A binder for this site must cover exposed hydrocarbon while also satisfying the polar and charged groups around it, which give up water when buried. The target is a bacterial DUF4258 domain-containing protein, possibly one domain of it, and the site spans helices, loops and a strand. The binder is a nanobody. Every structure and binding effect described here is computed, and none is measured.

Target sequence: MNFRISQHALDEIQRRAIPFNLLKSVLEKPQQIIPEKNGRHAYQSQVDFGSGKFFLLRAIVADDNDPAVVVTVYRTRKIKKYWKTL

Starting nanobody: EVQLVESGGGLVQAGGSLRLSCAASGFTFKYSYDGWYRQAPGKQRVVVASIWVNGYTNYANSVKGRFTISRDNAKNTVYLQMNSLKPEDTAVYYCARHSLSGSGFDESWGQGTQVTVSS

Co-folded model of the target and the binder:
């Protein structure tokens, strides 16, 4: 894996109980990569956390370095707010 | 290096109970969770329940209210209490430990224990 996970992101992943397979999938095969502030990108995918409902899983990544740094991770129901329709 | 050994499987009549144990050797990392998984013949391995180091638990809908995951930190052992068993619960049950650090993901799997529920 070409990612380093920041201490803040580790804490957030645990607090939010994000399954590691879903996190790995978003980092390795994101459905979208969206520009964010401060030269960062949101790696994001619509995922099912097991309830049959889809959420947007977002990882904010500082990917101007090698390894790229995962700054934070969260899920949201606000798919329309963040999802790019082209 | 974490090694996991399941025990407590066997044959039980429908409506009965079993308690599975997963004894771990090695350290428990701060950012980790343990899971119980099952695989019926010809089916994919699926998650049954998980327990995080911070105490959070999650359950598959098919087992909610019947199964309880728990951990004994002094024994480094994770349990699955299985009540009101159904023939559909028949599977090989596996435990796994998933760990996360700043440098990546790691996981360890047990060898599995058979649970058979007769009607």
């Amino acid at each position: 894996m070409n990612f380093r996970i920041s201490q803040h992101a580790l804490d957030e992943i645990q607090r939010r109980a994000i399954p590691f397979n879903l996190l790995k999938s978003v980092l390795e095969k994101p459905q979208q990569i969206i520009p964010e502030k401060n030269g960062r990108h949101a790696y994001q995918s619509q995922v099912d956390f097991g309830s049959g409902k889809f959420f947007l899983l977002r990882a904010i990544v500082a990917d101007d370095n090698d390894p790229a740094v995962v700054v934070t991770v969260y899920r949201t129901r606000k798919i329309k707010k963040y999802w790019k329709t082209l | 290096e974490v090694q996991l050994v399941e025990s407590g499987g066997g044959l039980v009549q429908a409506g009965g109970s079993l308690r599975l144990s997963c004894a771990a050797s090695g350290f428990t990392f701060k950012y980790s969770y343990d899971g119980w998984y099952r695989q019926a013949p010809g089916k994919q391995r699926v998650v049954v329940a998980s327990i995080w180091v911070n105490g959070y638990t999650n359950y598959a809908n098919s087992v909610k209210g019947r199964f309880t995951i728990s951990r004994d930190n002094a024994k480094n052992t994770v349990y699955l209490q299985m009540n009101s068993l159904k023939p559909e619960d028949t599977a090989v049950y596996y435990c796994a430990r998933h760990s996360l650090s700043g440098s990546g993901f790691d996981e360890s799997w047990g060898q599995g224990t058979q649970v058979t529920v007769s009607s």

Numbering runs sequentially along each chain and follows no antibody scheme. Substitutions are always in the binder, and each round modifies the running best, initially the starting nanobody.

Problem 1. In the binder's CDR3 loop, S99 grazes target F20, and S101 grazes target I5 and L10. Is complex formation favoured or disfavoured by S99A+S101A?

Solution. It is predicted to be disfavoured, so both serines stay. A99 still grazes target F20, but A101 has no lasting contact. Binder G102 loses its backbone hydrogen bond with target I5, and packing shifts elsewhere. One or both hydroxyls may help shape the loop.

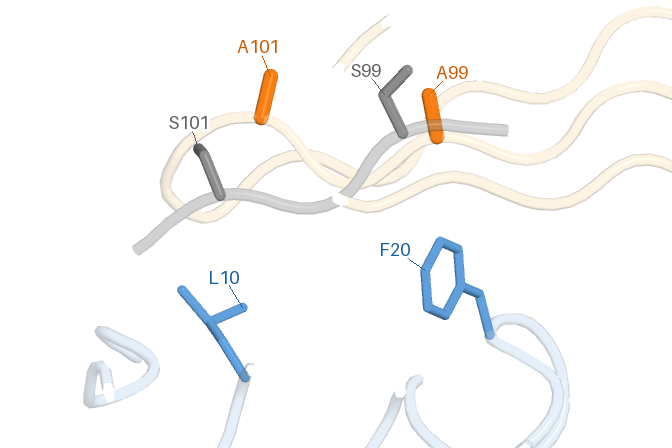
S99A+S101A near target L10 and F20, with old side chains in gray, new ones in orange and target residues in blue. In every panel, a dashed line is a polar contact in that particular model; the description keeps to bonds found in a majority of the models.

Problem 2. Binder Y33, in CDR1, lies against target P19 and F20 and hydrogen-bonds to the latter's backbone. Binder W52, in CDR2, covers target Q14, A17, I18 and F20. Would Y33W+W52L outcompete the running best?

Solution. No, it is expected to lose heavily and is dropped. No reliable bound arrangement emerges. Enlarging one aromatic side chain while removing another may spoil the fit around target F20.

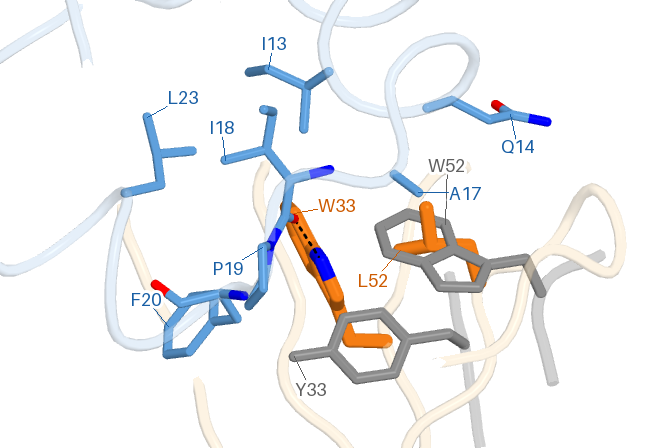
Y33W+W52L with target residues including Q14, A17, P19 and F20.

Problem 3. Binder Y31, in CDR1, hydrogen-bonds to target Q7 and D11 and rests against L10, D11 and Q14. Binder W52 covers the neighbouring patch. Does Y31K+W52Y bind more tightly than the running best?

Solution. No, predicted binding is far weaker, and the pair is discarded. Its placement is uncertain, but any attraction between lysine and target D11 seems insufficient to offset the lost aromatic surface.

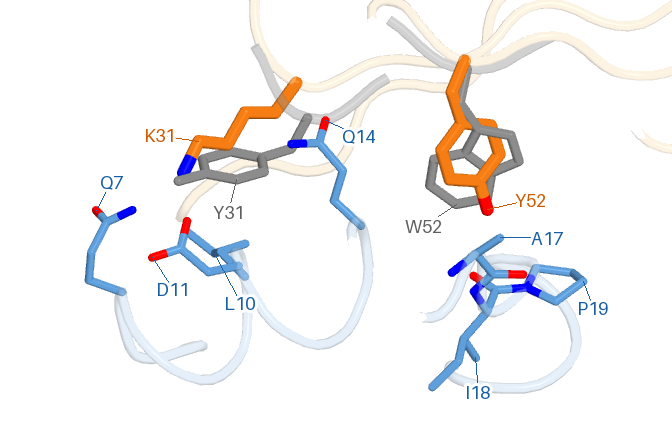
Y31K+W52Y laid onto the earlier design's pose, with target residues including Q7, D11, Q14 and A17.

Problem 4. Binder S103, in CDR3, only brushes target F3. How does S103D affect recognition of the target?

Solution. Modelled recognition suffers greatly, so serine stays. The variant cannot be placed with confidence, and the serine's slight contact does not explain so large a loss.

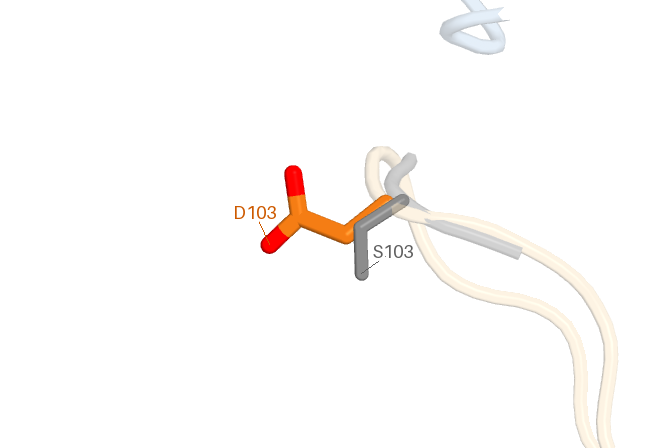
S103D, with no target residue close enough to be drawn.

Problem 5. Binder Y31 engages target Q7, L10, D11 and Q14, while binder S99 skims target F20. Does Y31R+S99W favour or disfavour complex formation?

Solution. It strongly disfavours it in the prediction and is rejected. There is no dependable structure to inspect. Losing the tyrosine ring, crowding position 99, or both could be responsible.

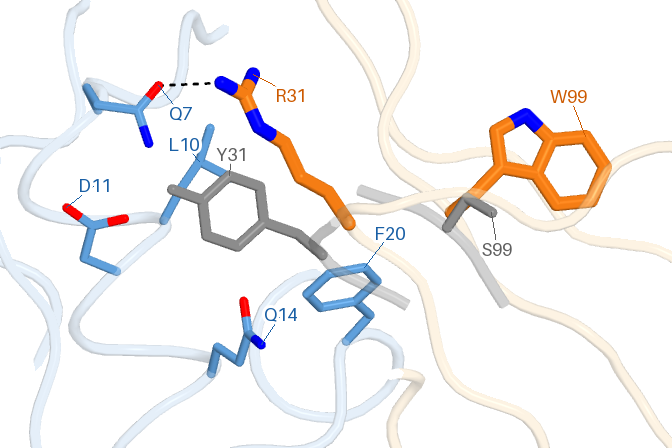
Y31R+S99W with target Q7, L10, D11, Q14 and F20.

Problem 6. Binder Y33 meets target P19 and F20. Binder L100, in CDR3, nestles among target I5, L10, I13 and F20. Would Y33H+L100I win a competition with the running best?

Solution. No, it is predicted to fall far behind and is set aside. Its contacts are unresolved, though both substitutions could disturb the packing around target F20.

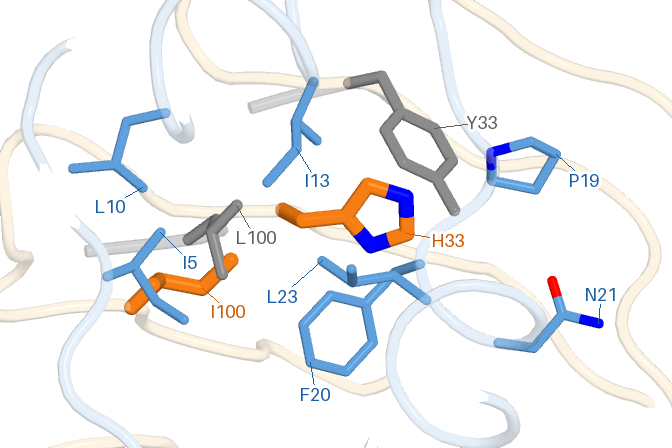
Y33H+L100I with target residues including I5, L10, P19 and F20.

Problem 7. Binder Y33 hydrogen-bonds to the backbone of target F20, a residue that binder S99 grazes. Binder N54, in CDR2, leans on target Q14. Does Y33F+N54M+S99L bind more tightly?

Solution. No, computed binding is much weaker, and none of the three is kept. No convincing complex forms in the model. Each substitution removes a hydrogen-bonding group, but their effects cannot be separated.

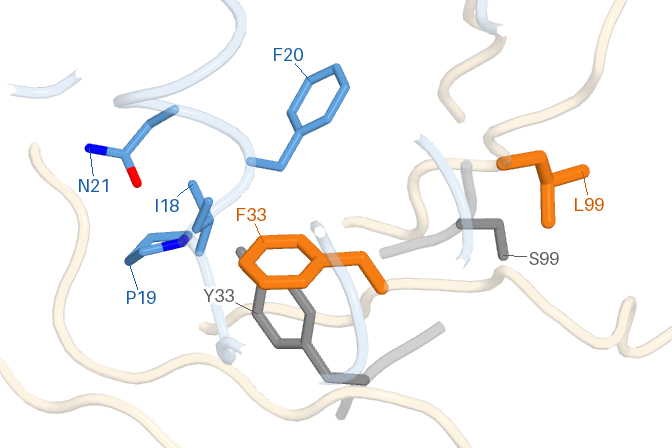
Y33F+S99L with target I18, P19, F20 and N21.

Problem 8. Binder S99 makes only glancing contact with target F20. What does S99T alone do to recognition?

Solution. Predicted recognition suffers severely, so serine remains. The variant has no well-defined pose. Threonine retains a hydroxyl but adds a methyl branch, suggesting that the loop has little room here or needs a conformation that branching discourages.

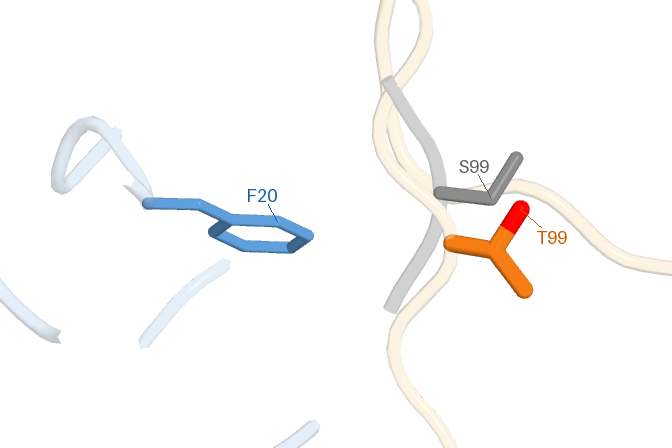
S99T beside target F20.

Problem 9. Binder Y33 spans target P19 and F20 and bonds to the backbone there. Is complex formation favoured or disfavoured by Y33I?

Solution. The model disfavours it, and tyrosine stays. I33 still touches target F20 but loses P19 and the hydrogen bond. Binder W52 trades target I18 and F20 for I13. New hydrogen bonds from binder K30 and K64 apparently cannot replace what tyrosine's ring and hydroxyl supply.

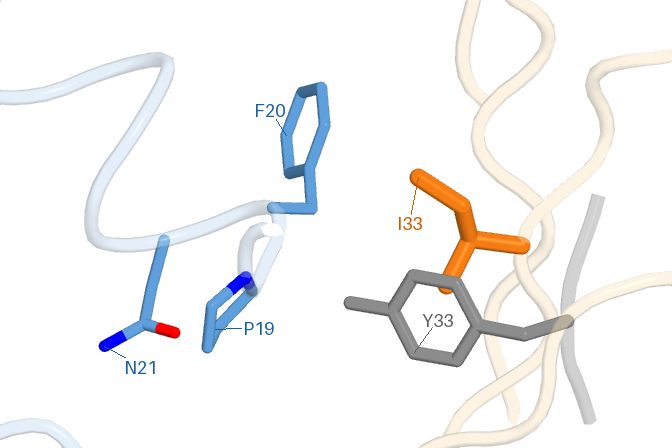
Y33I with target P19, F20 and N21.

Problem 10. Binder Y31 hydrogen-bonds to target Q7 and D11. In CDR2, binder N54 and Y56 touch target Q14 and A17, respectively. Would Y31M+N54Q+Y56F outcompete the running best?

Solution. No, it is expected to lose by a wide margin and is dropped. Its bound position is unclear. Methionine cannot reproduce tyrosine's hydrogen bonds, which is one possible cause, but the CDR2 substitutions may contribute.

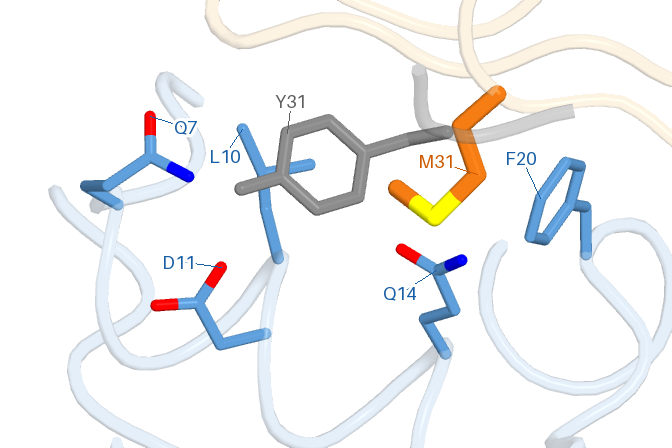
Y31M with target Q7, L10, D11, Q14 and F20.

Problem 11. Binder L100 sits in the hydrophobic cluster of target I5, L10, I13 and F20. Does L100I on its own tighten binding?

Solution. No, predicted binding is far weaker, so leucine stays. No trustworthy pose results. These side chains are isomers, which points to shape: branching next to the backbone may misfit the cluster or strain the loop. This substitution could suffice to explain round 6.

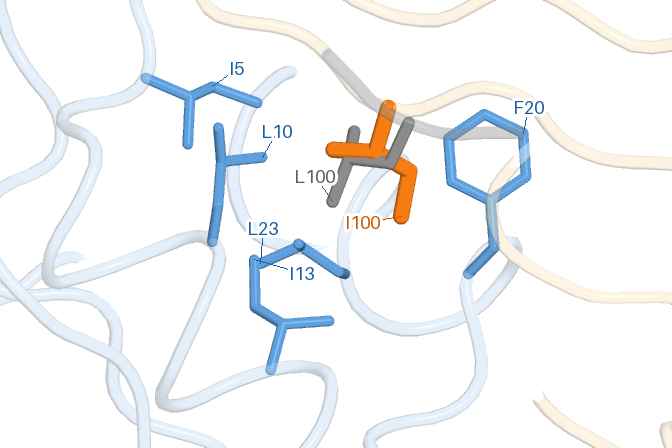
L100I with target I5, L10, I13, F20 and L23.

Problem 12. In the binder's CDR3, S101 grazes target I5 and L10, S103 brushes target F3, and F105 lies against target F20, L23 and K24. How does S101T+S103E+F105W affect recognition?

Solution. Predicted recognition improves greatly, and this variant becomes the running best. T101 remains marginal, E103 forms a salt bridge with target R4, and W105 covers target F3, F20, K24 and L27. Binder Y33 moves its hydrogen bond to target N21. Binder W52 gains target I13 and exchanges packing against I18 for a hydrogen bond to its backbone.

The larger ring plausibly buries more hydrocarbon, and glutamate may reach a charge that the shorter aspartate of round 4 cannot. No single substitution can be given the credit.

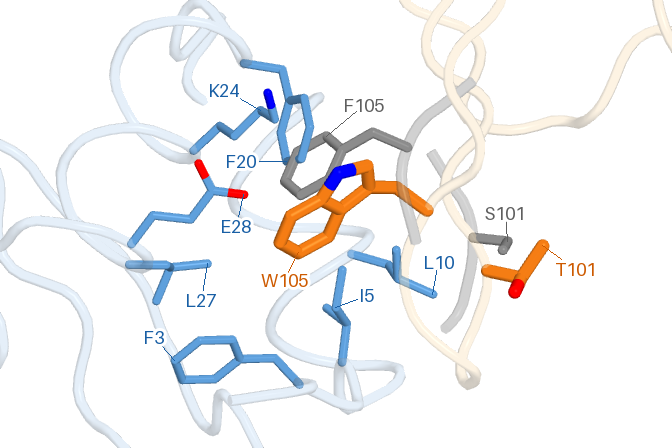
S101T+F105W with target residues including F3, I5, F20, K24 and L27.

Problem 13. Binder E107, in CDR3, forms a salt bridge with target K24. Does E107R favour or disfavour the complex?

Solution. Formation is computed to be strongly disfavoured, and glutamate is retained. Although the new contacts are uncertain, reversing the charge probably turns attraction to the lysine into repulsion.

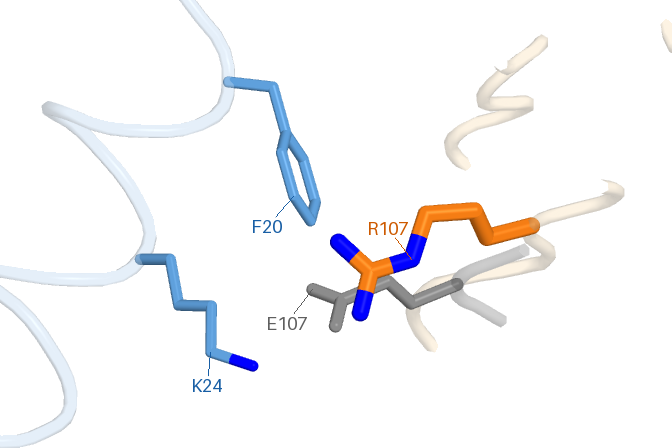
E107R with target F20 and K24.

Problem 14. Binder N54 touches target Q14, and binder W105 covers target F3, F20, K24 and L27. Would N54L+W105D outcompete the running best?

Solution. No, it is predicted to lose badly and is discarded. The model finds no reliable placement. A small, charged aspartate probably suits this largely hydrophobic patch poorly, though N54L may also cost something.

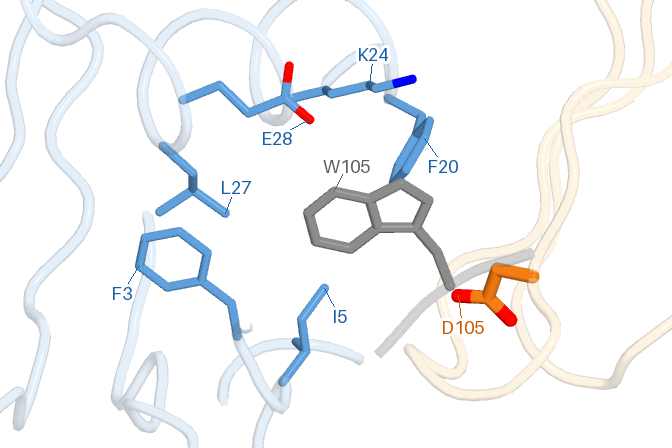
W105D with target residues including F3, F20, K24, L27 and E28.

Problem 15. Binder N54 rests on target Q14, while binder L100 now contacts target I5, L10 and F20. Does N54Y+L100F bind more tightly than the running best?

Solution. No, much less tightly in the prediction, so neither is adopted. The bound geometry is unresolved. Either ring could crowd its surroundings, and a misfit at position 100 would agree with the shape sensitivity suggested by L100I.

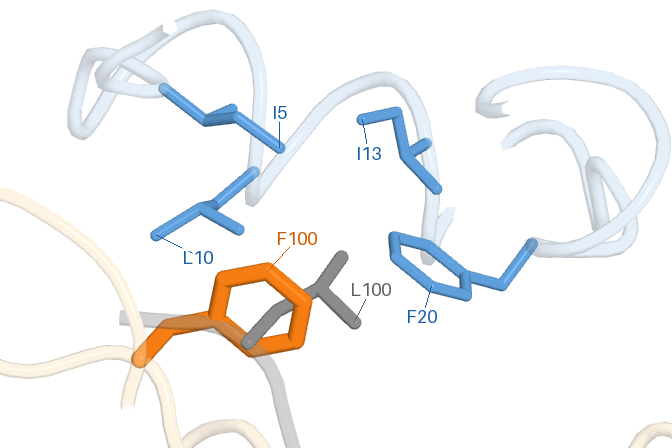
L100F with target I5, L10, I13 and F20.

Problem 16. Binder G102, in CDR3, makes a backbone-to-backbone hydrogen bond with I5 in the target's strand. What is the effect of G102Q on recognition?

Solution. Modelled recognition improves, and G102Q joins the running best. Q102 preserves the backbone bond while touching and hydrogen-bonding to target Q7. Binder W52 regains packing against target I18, and binder Y31 loses packing against target D11. The gain likely comes from adding a polar partner without disturbing the strand contact.

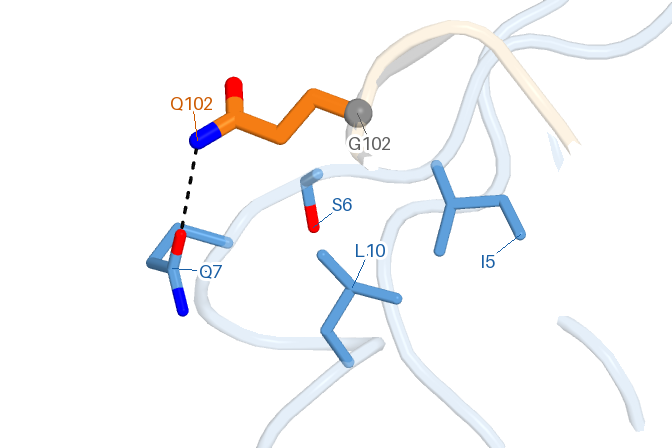
G102Q with target I5, S6, Q7 and L10.

Problem 17. Binder Y56 lies against target A17, and binder H98, in CDR3, against target F20. Is complex formation favoured or disfavoured by Y56G+H98Y?

Solution. It is predicted to be favoured, and both are carried forward. G56 hardly reaches target A17, while Y98 spans target F20, N21 and K24. Binder Y33 adds packing against target N21, and binder V47 and S50 meet target F49. Three interactions disappear: binder W52 and N58 no longer pack against target I18 and P19, respectively, and binder K64 loses a hydrogen bond to target G50. Tyrosine's reach may help, or glycine may let CDR2 settle differently; this round cannot distinguish the two.

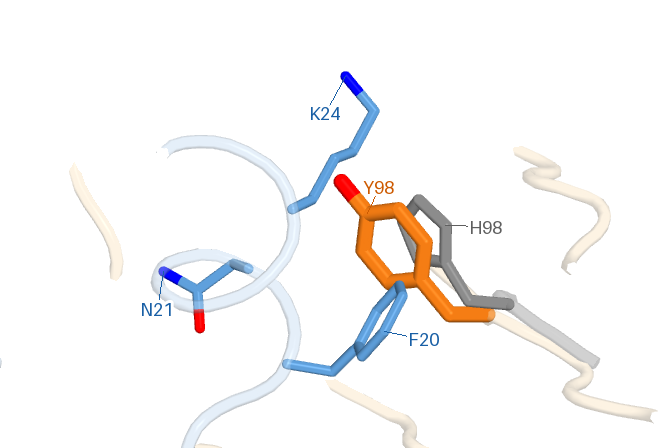
H98Y with target F20, N21 and K24.

The best design overall carries Y56G+H98Y+S101T+G102Q+S103E+F105W. It is predicted to bind far better than the starting nanobody, and its interface is modelled with confidence.

Final sequence: EVQLVESGGGLVQAGGSLRLSCAASGFTFKYSYDGWYRQAPGKQRVVVASIWVNGGTNYANSVKGRFTISRDNAKNTVYLQMNSLKPEDTAVYYCARYSLTQEGWDESWGQGTQVTVSS

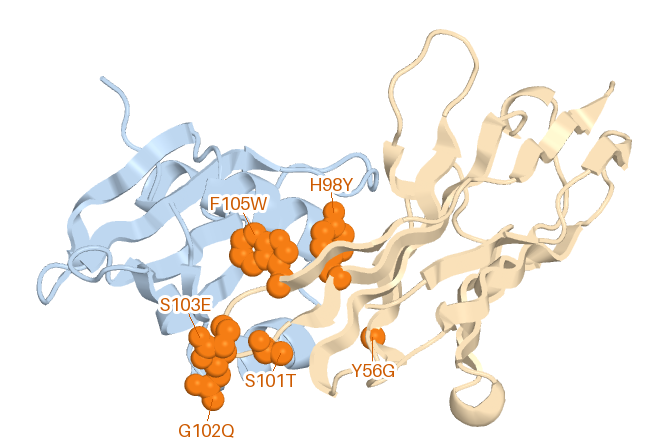
The whole final complex, with the target in pale blue, the binder in pale orange and side chains that differ from the start as orange spheres.

The predictions favour a binder that surrounds target F20 with aromatic side chains, here Y33, W52, Y98 and W105, and with leucine at position 100 reaching target I5 and L10. Around this core they favour matched hydrogen bonds: binder Y31 to target Q7 and D11, binder Y33 to target N21, and binder W52, N54 and N58 to the target backbone. Glutamine at binder position 102 serves both the backbone of target I5 and target Q7. Glutamates at binder positions 103 and 107 complement target R4 and K24. Support for the choices at positions 31, 52, 54, 98 and 105, and for glutamate at 103, rests on contacts and combined substitutions, while N58 is never varied.

The clearest things to avoid in the binder are branching next to the backbone at 99 or 100, isoleucine at 33, aspartate at 103 and charge reversal at 107. The predictions also favour keeping the small serine at 99 despite its minimal contact, so even a conservative substitution at a lightly engaged position deserves caution.